# Reading an Interface: A Minibinder for the Ribonuclease P Protein Component

The target is the ribonuclease P protein component from Clostridia, which works with an RNA partner to trim precursor tRNAs. The binder is a minibinder of 76 residues. Every structure here is modelled, and every statement about binding is a computed forecast, not a laboratory measurement.

Target sequence: MLPKSYRLRKNNDFRITYKYGKSFSTKYLVLYIKKHHKDDSRVGFSISKKIGKANERNYLKRRLREIMRKKLPRVKSGHNLIFIARKGITGIDFNEIEKNVEYLLNKGKLFNEE

Starting binder sequence: EEEDEEDEEEMRFALSPIAENFAPEFLSYKARGLSPEEAVAEFVRTPGPGSPSVIVLLDFLPTPEELYNFVIAVAQ

Folding the sequences together gives this model.
């Protein structure tokens, strides 16, 4: 069975992550990271209407979910992660989005030891 | 699918707690009589380039008036 929840949904968890978490950025994404004391890491995505048209935002959300589903097994447990889309991200392809996600996870030291 | 309303709510959740971290600075700017333009200019100069919290605020509140008014509203 897949993890019971990889999706960050609680308003308080988002608020705590934004307020107290560490953050890193690329030209296209921001990542907020807050350590917690639970087993599972959880991921949230913030994609404002200012980022693009509805179809562009839905495509982006699906791609980010797929990228993180693939990477989550190699990501350290016990963290809340929030990705915020930046203006311009709708203009890059899937491979570049994935490179940005990997860069941010690496900057946050979130990959398990090799 | 119709998830646009949830996306806007999630963005508001992002901006409010980030803006709260800067509320004391903006309340100080207001007390000093700075304009929104002066306040935002001082704000962006102080943290230095590359701060992700500053980047997020500027991405979604790009005019000085938008940013100033939002942070002051959150501070109240």
């Amino acid at each position: 069975m897949l993890p019971k929840s990889y999706r960050l949904r609680k308003n308080n968890d988002f608020r705590i992550t934004y307020k107290y978490g560490k953050s890193f950025s690329t030209k296209y994404l921001v990542l907020y990271i807050k350590k917690h004391h639970k087993d599972d890491s959880r991921v949230g995505f913030s994609i404002s209407k200012k980022i693009g048209k509805a179809n562009e935002r839905n495509y982006l959300k699906r791609r980010l979910r797929e990228i993180m589903r693939k990477k989550l097994p190699r990501v350290k447990s016990g963290h809340n992660l929030i990705f915020i889309a930046r203006k311009g991200i709708t203009g890059i392809d899937f491979n570049e989005i994935e490179k940005n996600v990997e860069y941010l996870l690496n900057k946050g030291k979130l990959f398990n030891e090799e | 699918e119709e998830e646009d309303e949830e996306d806007e709510e999630e963005m508001r959740f992002a901006l409010s707690p980030i803006a709260e971290n800067f509320a004391p600075e903006f309340l100080s700017y207001k007390a000093r009589g700075l304009s929104p333009e002066e306040a935002v200019a001082e704000f962006v100069r102080t943290p230095g380039p590359g701060s992700p919290s500053v980047i997020v605020l500027l991405d979604f509140l790009p005019t000085p008036e938008e940013l100033y008014n939002f942070v002051i509203a959150v501070a109240q």

How does the starting design sit? In its modelled pose, two binder helices do the work. On helix 1, Asp7 forms a salt bridge with the target's Lys61, and Glu20 does the same with Arg15 and Lys19. Between them, Met11 rests on Ser46 and Ser48, Phe13 on Asn11, Ala14 on Tyr18, Pro17 on Arg15, Tyr18 and Lys19, and Ile18 on Tyr18 and Tyr32. The Asn21 side chain hydrogen-bonds to the backbone of Lys19.

On helix 3, Pro52 covers Ser23, Phe24 and Ser25, Ser53 hydrogen-bonds to Tyr32, Ile55 lies on Arg86, and Val56 meets Val30 and Ile84. Asp59 pairs with Arg86. Phe60 sits against Ser48, Lys50 and Ile84, while its backbone hydrogen-bonds to Lys50. The pattern is acidic and greasy binder residues against a target rich in lysine and arginine.

Each trial below alters the running best, which at first is this starting design.

## 1. p.Asp4Glu + p.Ile55Gln

Asp4, near the start of helix 1, only grazes the target's Lys49. Ile55, on helix 3, lies against Arg86. Is predicted binding to the target preserved, improved, or reduced following p.Asp4Glu + p.Ile55Gln?

Reduced, and by a large margin in the prediction, so the running best is unchanged. The model finds no trustworthy placement, leaving no new contacts to read. Glutamate keeps the acid's charge, whereas glutamine swaps a greasy side chain for a polar one, which may be the costlier change, though the pair cannot be separated.

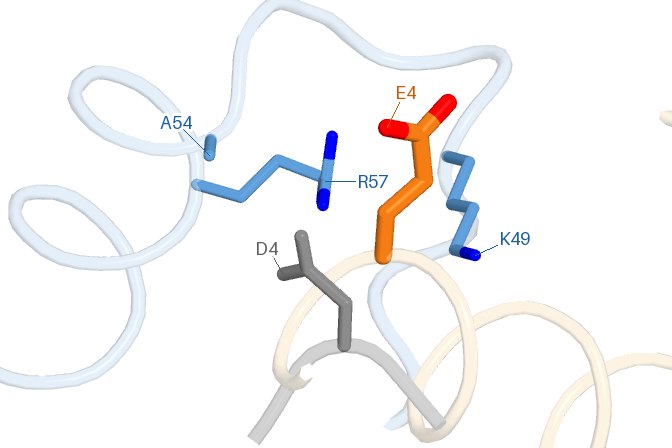
Close-up of p.Asp4Glu laid onto the earlier design's pose, with the old side chain gray, the new one orange, and the target's Lys49, Ala54 and Arg57 blue. In every panel, a dashed line is a polar contact in that particular model; only those that persist from model to model count as bonds in the text.

## 2. p.Glu20Arg + p.Ile55Asp

Glu20 holds salt bridges to the target's Arg15 and Lys19, and Ile55 rests on Arg86. Could p.Glu20Arg + p.Ile55Asp cost the binder some of its predicted grip on the target?

No, the predicted grip stays about as before, and neither replacement is carried forward. The pose shifts. Arg20 finds no lasting partner, but Asp55 forms a salt bridge with Arg86, and its backbone hydrogen-bonds there too. Pro17 loses Arg15 and Lys19. The new acid-base pair at 55 plausibly offsets the one lost at 20.

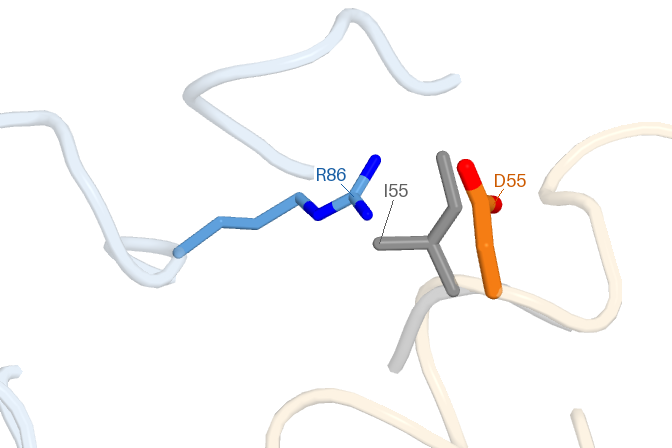
Close-up of p.Ile55Asp, with the old binder laid onto the new pose and the target's Arg86 drawn.

## 3. p.Glu10Arg

Glu10, on helix 1, makes only slight contact with the target's Phe14, Tyr18, Phe45 and Ser46. Hypothetically, would p.Glu10Arg make this binder worse at binding the target or better?

Neither better nor worse, by prediction; the running best keeps Glu10. Arg10 now settles against Phe14. Arginine's long side chain can lie along an aromatic ring, which may make up for placing a positive charge near a basic target.

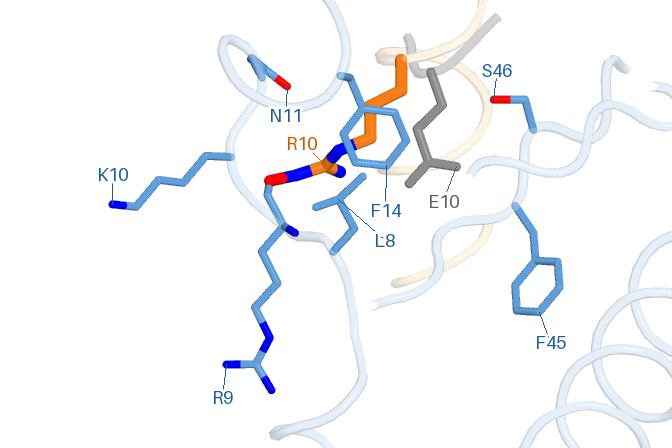
Close-up of p.Glu10Arg, with the target's Leu8, Arg9, Lys10, Asn11, Phe14, Phe45 and Ser46 drawn.

## 4. p.Phe13Asp

Phe13, on helix 1, rests on the target's Asn11. Is predicted binding lost with p.Phe13Asp?

No, it is essentially preserved in the model, and Phe13 stays in the running best. Asp13 merely brushes Tyr18. The pose moves, and Pro17 parts from Lys19 and Phe60 from Ile84. Phe13 was leaning on a single polar residue, so there was perhaps little greasy contact to lose.

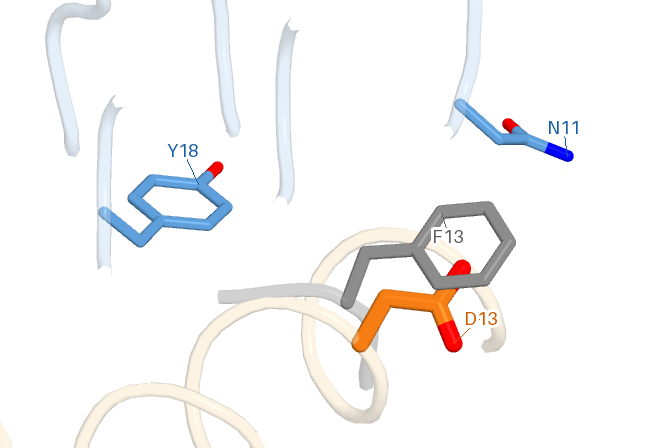
Close-up of p.Phe13Asp, with the target's Asn11 and Tyr18 drawn.

## 5. p.Ser53Thr

Ser53, on helix 3, hydrogen-bonds to the target's Tyr32. Is predicted binding to the target preserved, improved, or reduced following p.Ser53Thr?

Reduced, with a large predicted drop, and the running best stands. No reliable pose emerges. Threonine keeps the hydroxyl group and adds only a methyl, so the contacts do not explain so heavy a loss.

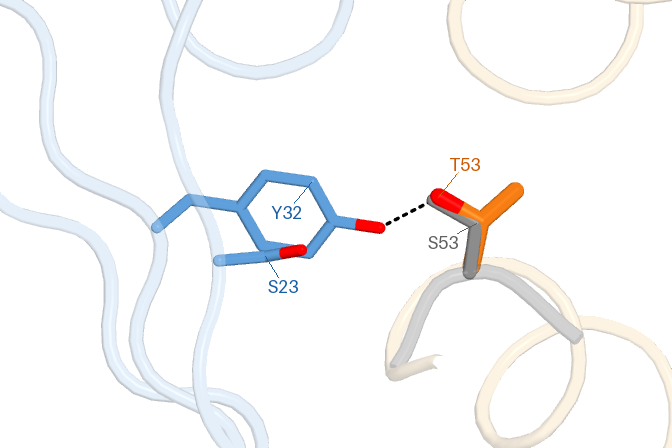
Close-up of p.Ser53Thr, with the target's Ser23 and Tyr32 drawn.

## 6. p.Asp7Phe + p.Ile55Gln

Asp7 forms a salt bridge with the target's Lys61; Ile55 lies on Arg86. Could p.Asp7Phe + p.Ile55Gln cost the binder some of its predicted grip?

Yes, the grip is predicted to loosen greatly, and both replacements are dropped. The model again cannot place the binder with confidence. Phenylalanine cannot pair with a lysine as aspartate does, which may contribute, but glutamine at 55 is present as well and the blame cannot be divided.

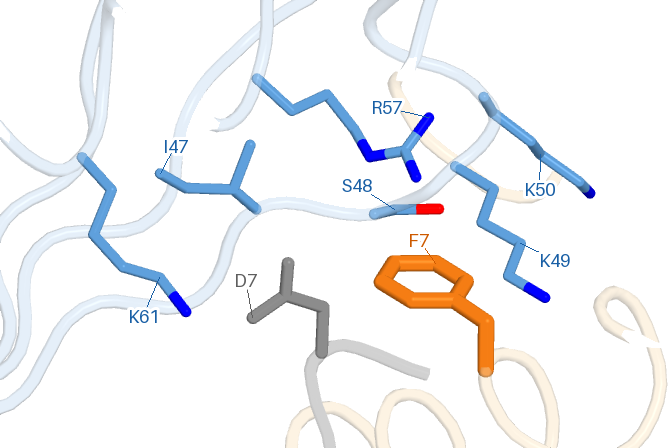
Close-up of p.Asp7Phe laid onto the earlier design's pose, with the target's Ile47, Ser48, Lys49, Lys50, Arg57 and Lys61 drawn.

## 7. p.Pro17Asp

Pro17, on helix 1, touches the target's Arg15, Tyr18 and Lys19. Hypothetically, would p.Pro17Asp make this binder worse at binding the target or better?

Neither, according to the prediction, and proline remains in the running best. Asp17 keeps Arg15 and Tyr18 but not Lys19. Elsewhere, Glu20 gives up its salt bridge with Arg15, and Phe60 its contact with Ile84. An acid beside Arg15 is a reasonable charge match, which may balance these losses.

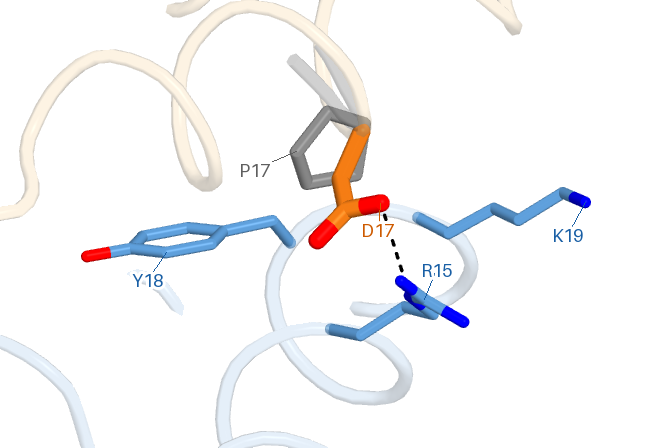
Close-up of p.Pro17Asp, with the target's Arg15, Tyr18 and Lys19 drawn.

## 8. p.Asp7Asn

Asp7 is paired with the target's Lys61. Asparagine is similar in size but uncharged. Is predicted binding lost with p.Asp7Asn?

No, it is predicted to hold at about the same level; the running best still carries Asp7. Asn7 has no steady partner, and the pose shifts. Glu8 gains a hydrogen bond to Ser48, the backbone of Glu10 gains one to Asn11, and Met11 reaches Ile47. Against that, Phe13 leaves Asn11, Pro17 leaves Tyr18, and Glu20 leaves Arg15. The new contacts may compensate for the missing charge pair.

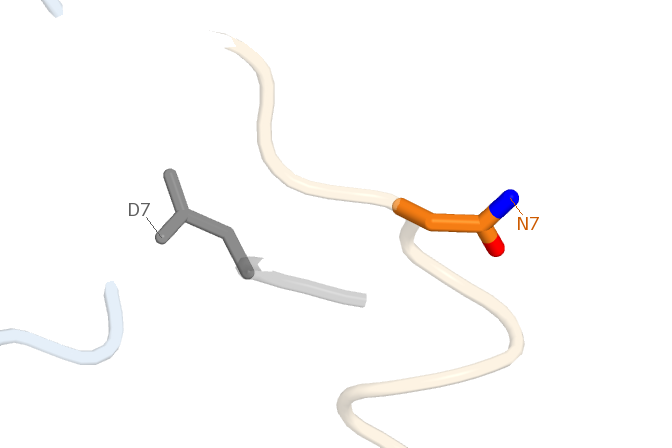
Close-up of p.Asp7Asn, with the old binder laid onto the new pose and no target residue close enough to be drawn.

## 9. p.Ser51Asp + p.Ser53Pro

Ser51, in the loop before helix 3, has no steady target contact. Ser53 hydrogen-bonds to the target's Tyr32. Is predicted binding to the target preserved, improved, or reduced following p.Ser51Asp + p.Ser53Pro?

Improved, plainly so in the prediction, and both replacements enter the running best. Yet Asp51 still touches nothing steadily, and Pro53 just skims Ser23 and Tyr32. The one gain is distant: Phe13 now packs against Phe14. The contacts do not account for the improvement, nor show which replacement matters.

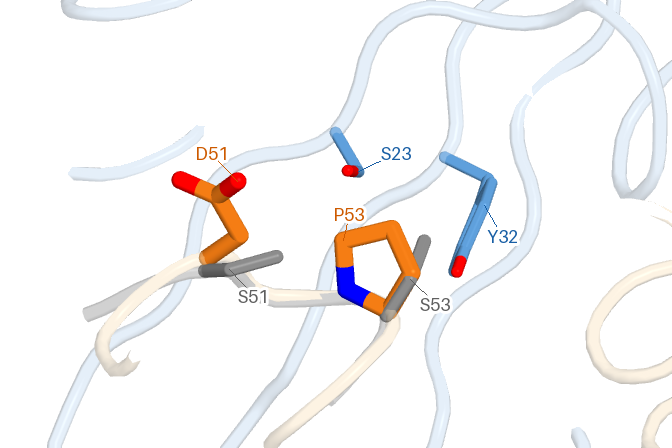
Close-up of p.Ser51Asp + p.Ser53Pro, with the target's Ser23 and Tyr32 drawn.

## 10. p.Ile18Thr + p.Phe60Asn

Ile18 nestles against the target's Tyr18 and Tyr32. In the running best, Phe60 covers Ser48, Ile51 and Ile84, and its backbone hydrogen-bonds to Lys50. Could p.Ile18Thr + p.Phe60Asn cost the binder some of its predicted grip?

Yes, the grip loosens severely in the prediction, and the running best is kept. No dependable pose remains. Both replacements trade greasy surface for smaller, more polar side chains, a likely joint cause that cannot be apportioned.

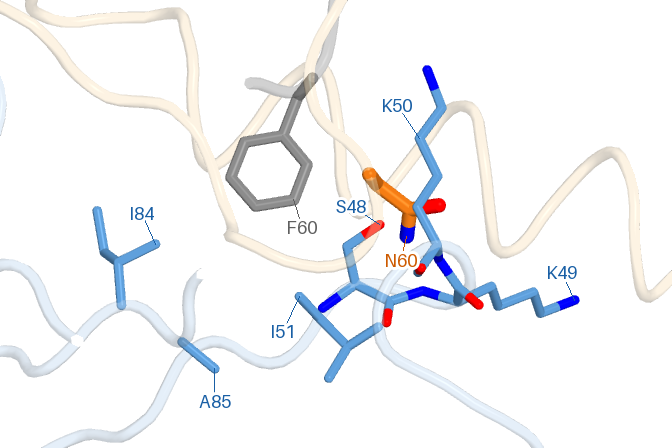
Close-up of p.Phe60Asn laid onto the earlier design's pose, with the target's Ser48, Lys49, Lys50, Ile51, Ile84 and Ala85 drawn.

## 11. p.Glu20Asn + p.Leu61Gln

Glu20 bridges to the target's Arg15 and Lys19, while Leu61, in the loop after helix 3, has no steady target contact. Hypothetically, would p.Glu20Asn + p.Leu61Gln make this binder worse at binding the target or better?

Worse, by a wide predicted margin, so neither is adopted. The binder's placement becomes uncertain. Asparagine lacks the charge that pairs with Arg15 and Lys19, a possible factor, but the part played by Gln61 is unknown.

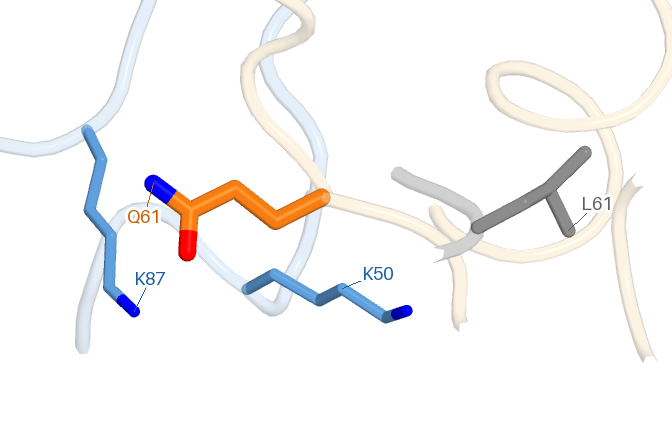
Close-up of p.Leu61Gln laid onto the earlier design's pose, with the target's Lys50 and Lys87 drawn.

## 12. p.Glu20Gln + p.Phe60Tyr

Glu20 again starts with its two salt bridges, and Phe60 with Ser48, Ile51, Ile84 and the backbone link to Lys50. Is predicted binding lost with p.Glu20Gln + p.Phe60Tyr?

Yes, binding is expected to decline sharply, and the running best does not change. No pose can be trusted. Glutamine removes a charge and tyrosine adds a polar hydroxyl to a greasy contact; either could hurt, and the trial does not say which does.

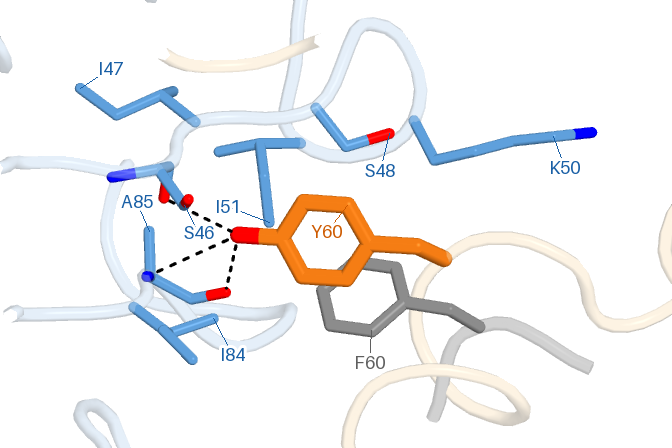
Close-up of p.Phe60Tyr, with the target's Ser46, Ile47, Ser48, Lys50, Ile51, Ile84 and Ala85 drawn.

## 13. p.Glu10Arg

This replacement returns in a running best that now carries Asp51 and Pro53, where Glu10 rests on the target's Ser46. Is predicted binding to the target preserved, improved, or reduced following p.Glu10Arg?

Reduced, and heavily, in the prediction; Glu10 stays. The pose is no longer reliable. The same replacement was predicted to be harmless in the starting design, so its effect depends on the background, and the contacts do not reveal why.

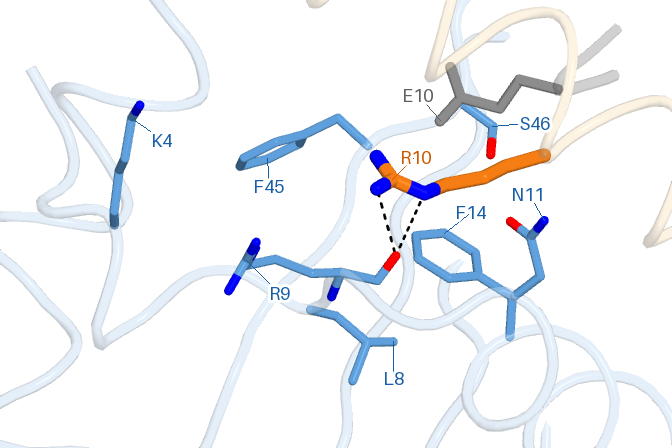
Close-up of p.Glu10Arg, with the target's Lys4, Leu8, Arg9, Asn11, Phe14, Phe45 and Ser46 drawn.

## 14. p.Pro62Ala

Pro62, in the loop after helix 3, just skims the target's Lys50. Could p.Pro62Ala cost the binder some of its predicted grip on the target?

Yes, the grip is predicted to loosen, plainly though not drastically, and proline is retained. Ala62 touches nothing steadily, and the pose shifts. Phe60 loses Ser48 and Ile51, and Phe13 loses Phe14, despite new contacts from Phe13, Leu15 and Ser16 to Arg15 or Tyr18. Proline is the stiffer residue, so it may help hold nearby Phe60 in place.

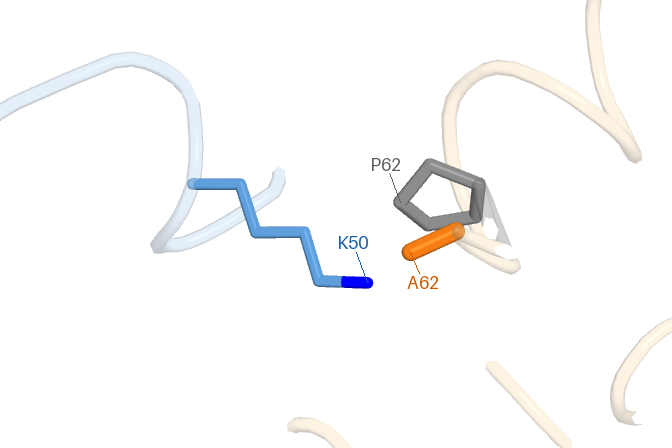
Close-up of p.Pro62Ala, with the target's Lys50 drawn.

## 15. p.Glu20Pro

Glu20, with its salt bridges to the target's Arg15 and Lys19, is now altered alone. Hypothetically, would p.Glu20Pro make this binder worse at binding the target or better?

Worse, with a large predicted loss, and Glu20 remains. The model offers no firm pose. Proline removes the charge and also tends to disturb a helix, so the two effects may combine.

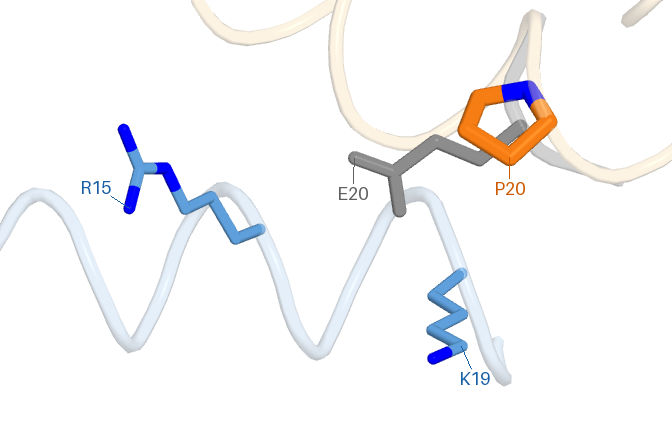
Close-up of p.Glu20Pro, with the target's Arg15 and Lys19 drawn.

## 16. p.Phe60Ile

Phe60, covering the target's Ser48, Ile51 and Ile84, is likewise altered alone. Is predicted binding lost with p.Phe60Ile?

Yes, binding is predicted to fall steeply, and the running best keeps Phe60. Confidence in the pose disappears. Isoleucine is greasy too, so greasiness alone seems insufficient; the larger aromatic ring probably matters.

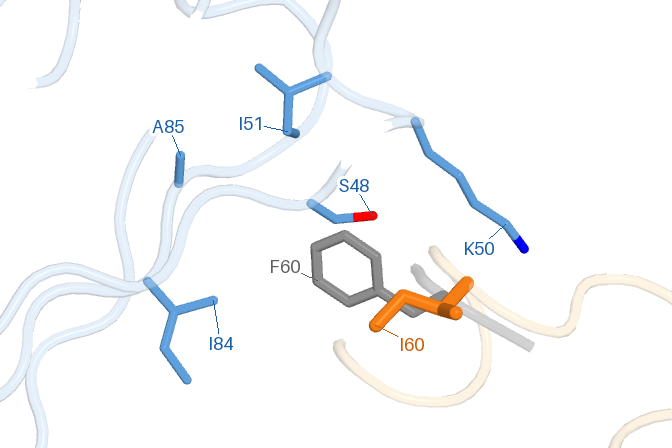
Close-up of p.Phe60Ile laid onto the earlier design's pose, with the target's Ser48, Lys50, Ile51, Ile84 and Ala85 drawn.

## 17. p.Pro53Arg

Pro53, part of the running best since trial 9, lightly touches the target's Ser23 and Tyr32. Is predicted binding to the target preserved, improved, or reduced following p.Pro53Arg?

Reduced, a plain step down in the prediction, so Pro53 stays. Arg53 has the same light contacts as proline. The visible losses are at Phe13, which drops Phe14 and Arg15. Adding positive charge against a basic target may be unhelpful, but the local contacts do not settle it.

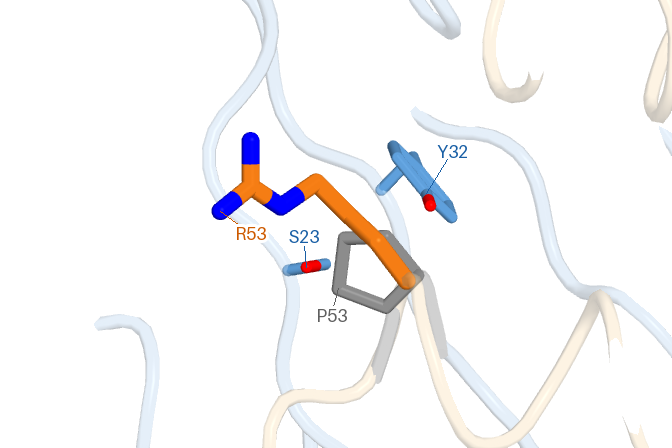
Close-up of p.Pro53Arg, with the target's Ser23 and Tyr32 drawn.

## 18. p.Pro17Val

Pro17 rests on the target's Arg15, Tyr18 and Lys19. Could p.Pro17Val cost the binder some of its predicted grip?

No, the predicted grip tightens, a plain gain, and Val17 joins the running best. It keeps all three contacts. Aspartate here held only two and brought no gain, so a compact, greasy side chain may suit this spot better than a charged one.

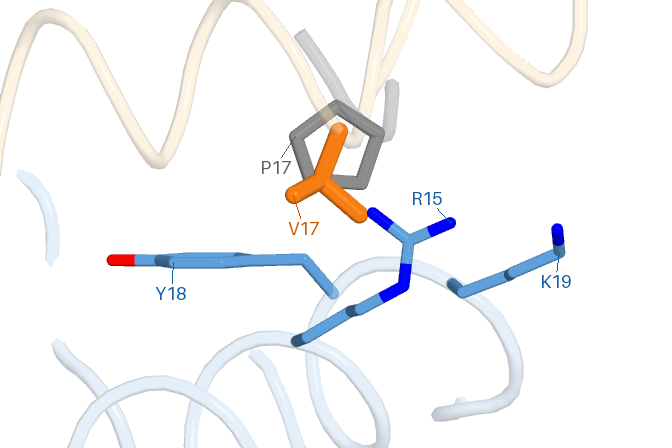
Close-up of p.Pro17Val, with the target's Arg15, Tyr18 and Lys19 drawn.

## 19. p.Pro47Tyr

Pro47, on helix 2, has no steady contact with the target. Hypothetically, would p.Pro47Tyr make this binder worse at binding the target or better?

Better, again plainly, according to the prediction, and Tyr47 is adopted. It has no steady target contact either, so the interface does not explain the gain. An effect within the binder itself is possible but not shown.

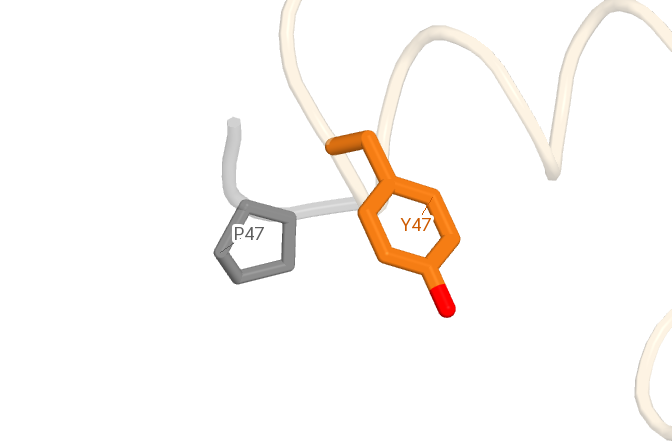
Close-up of p.Pro47Tyr, with the old binder laid onto the new pose and no target residue close enough to be drawn.

## The final design

The last running best is the overall best, predicted to bind far better than the starting design. It carries p.Pro17Val + p.Pro47Tyr + p.Ser51Asp + p.Ser53Pro.

Final binder sequence: EEEDEEDEEEMRFALSVIAENFAPEFLSYKARGLSPEEAVAEFVRTYGPGDPPVIVLLDFLPTPEELYNFVIAVAQ

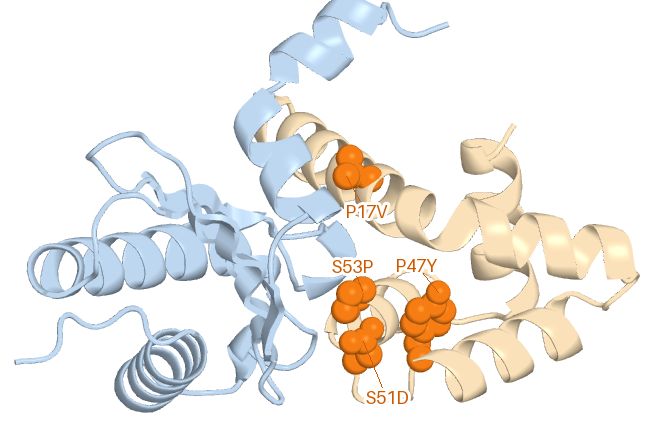
The whole final complex, with the target pale blue, the binder pale orange, and the side chains that differ from the start shown as orange spheres.

## What this target wants from a binder

The predictions favor acidic side chains facing the target's basic patches. In the final model, Asp4 and Asp7 reach Arg57, Asp7 also pairs with Lys61, Glu20 with Arg15 and Lys19, and Asp59 with Arg86. Glu20 looks worth keeping: proline alone is predicted to be very harmful, and asparagine and glutamine fail in pairs. Arginine was tolerated once, alongside Asp55. At position 7, asparagine held up, so that charge seems helpful but not indispensable.

Greasy contacts fill the space between. Position 60 favors phenylalanine; isoleucine alone fails badly, and asparagine and tyrosine fail in company. Position 17 favors valine. Ile18 and Val56 cover greasy or aromatic target residues, though neither was tested alone. At 55, isoleucine is the safe choice: glutamine appears in two failed pairs, while aspartate was tolerated in one.

Proline is favored at 62, and at 53 together with Asp51; threonine and arginine at 53 are best avoided. Glu10 is also the safer choice, since arginine there is harmless in one background and damaging in another. That contrast, and the unexplained gain from Tyr47, are reminders to retest replacements as the design changes and not to judge them by target contacts alone.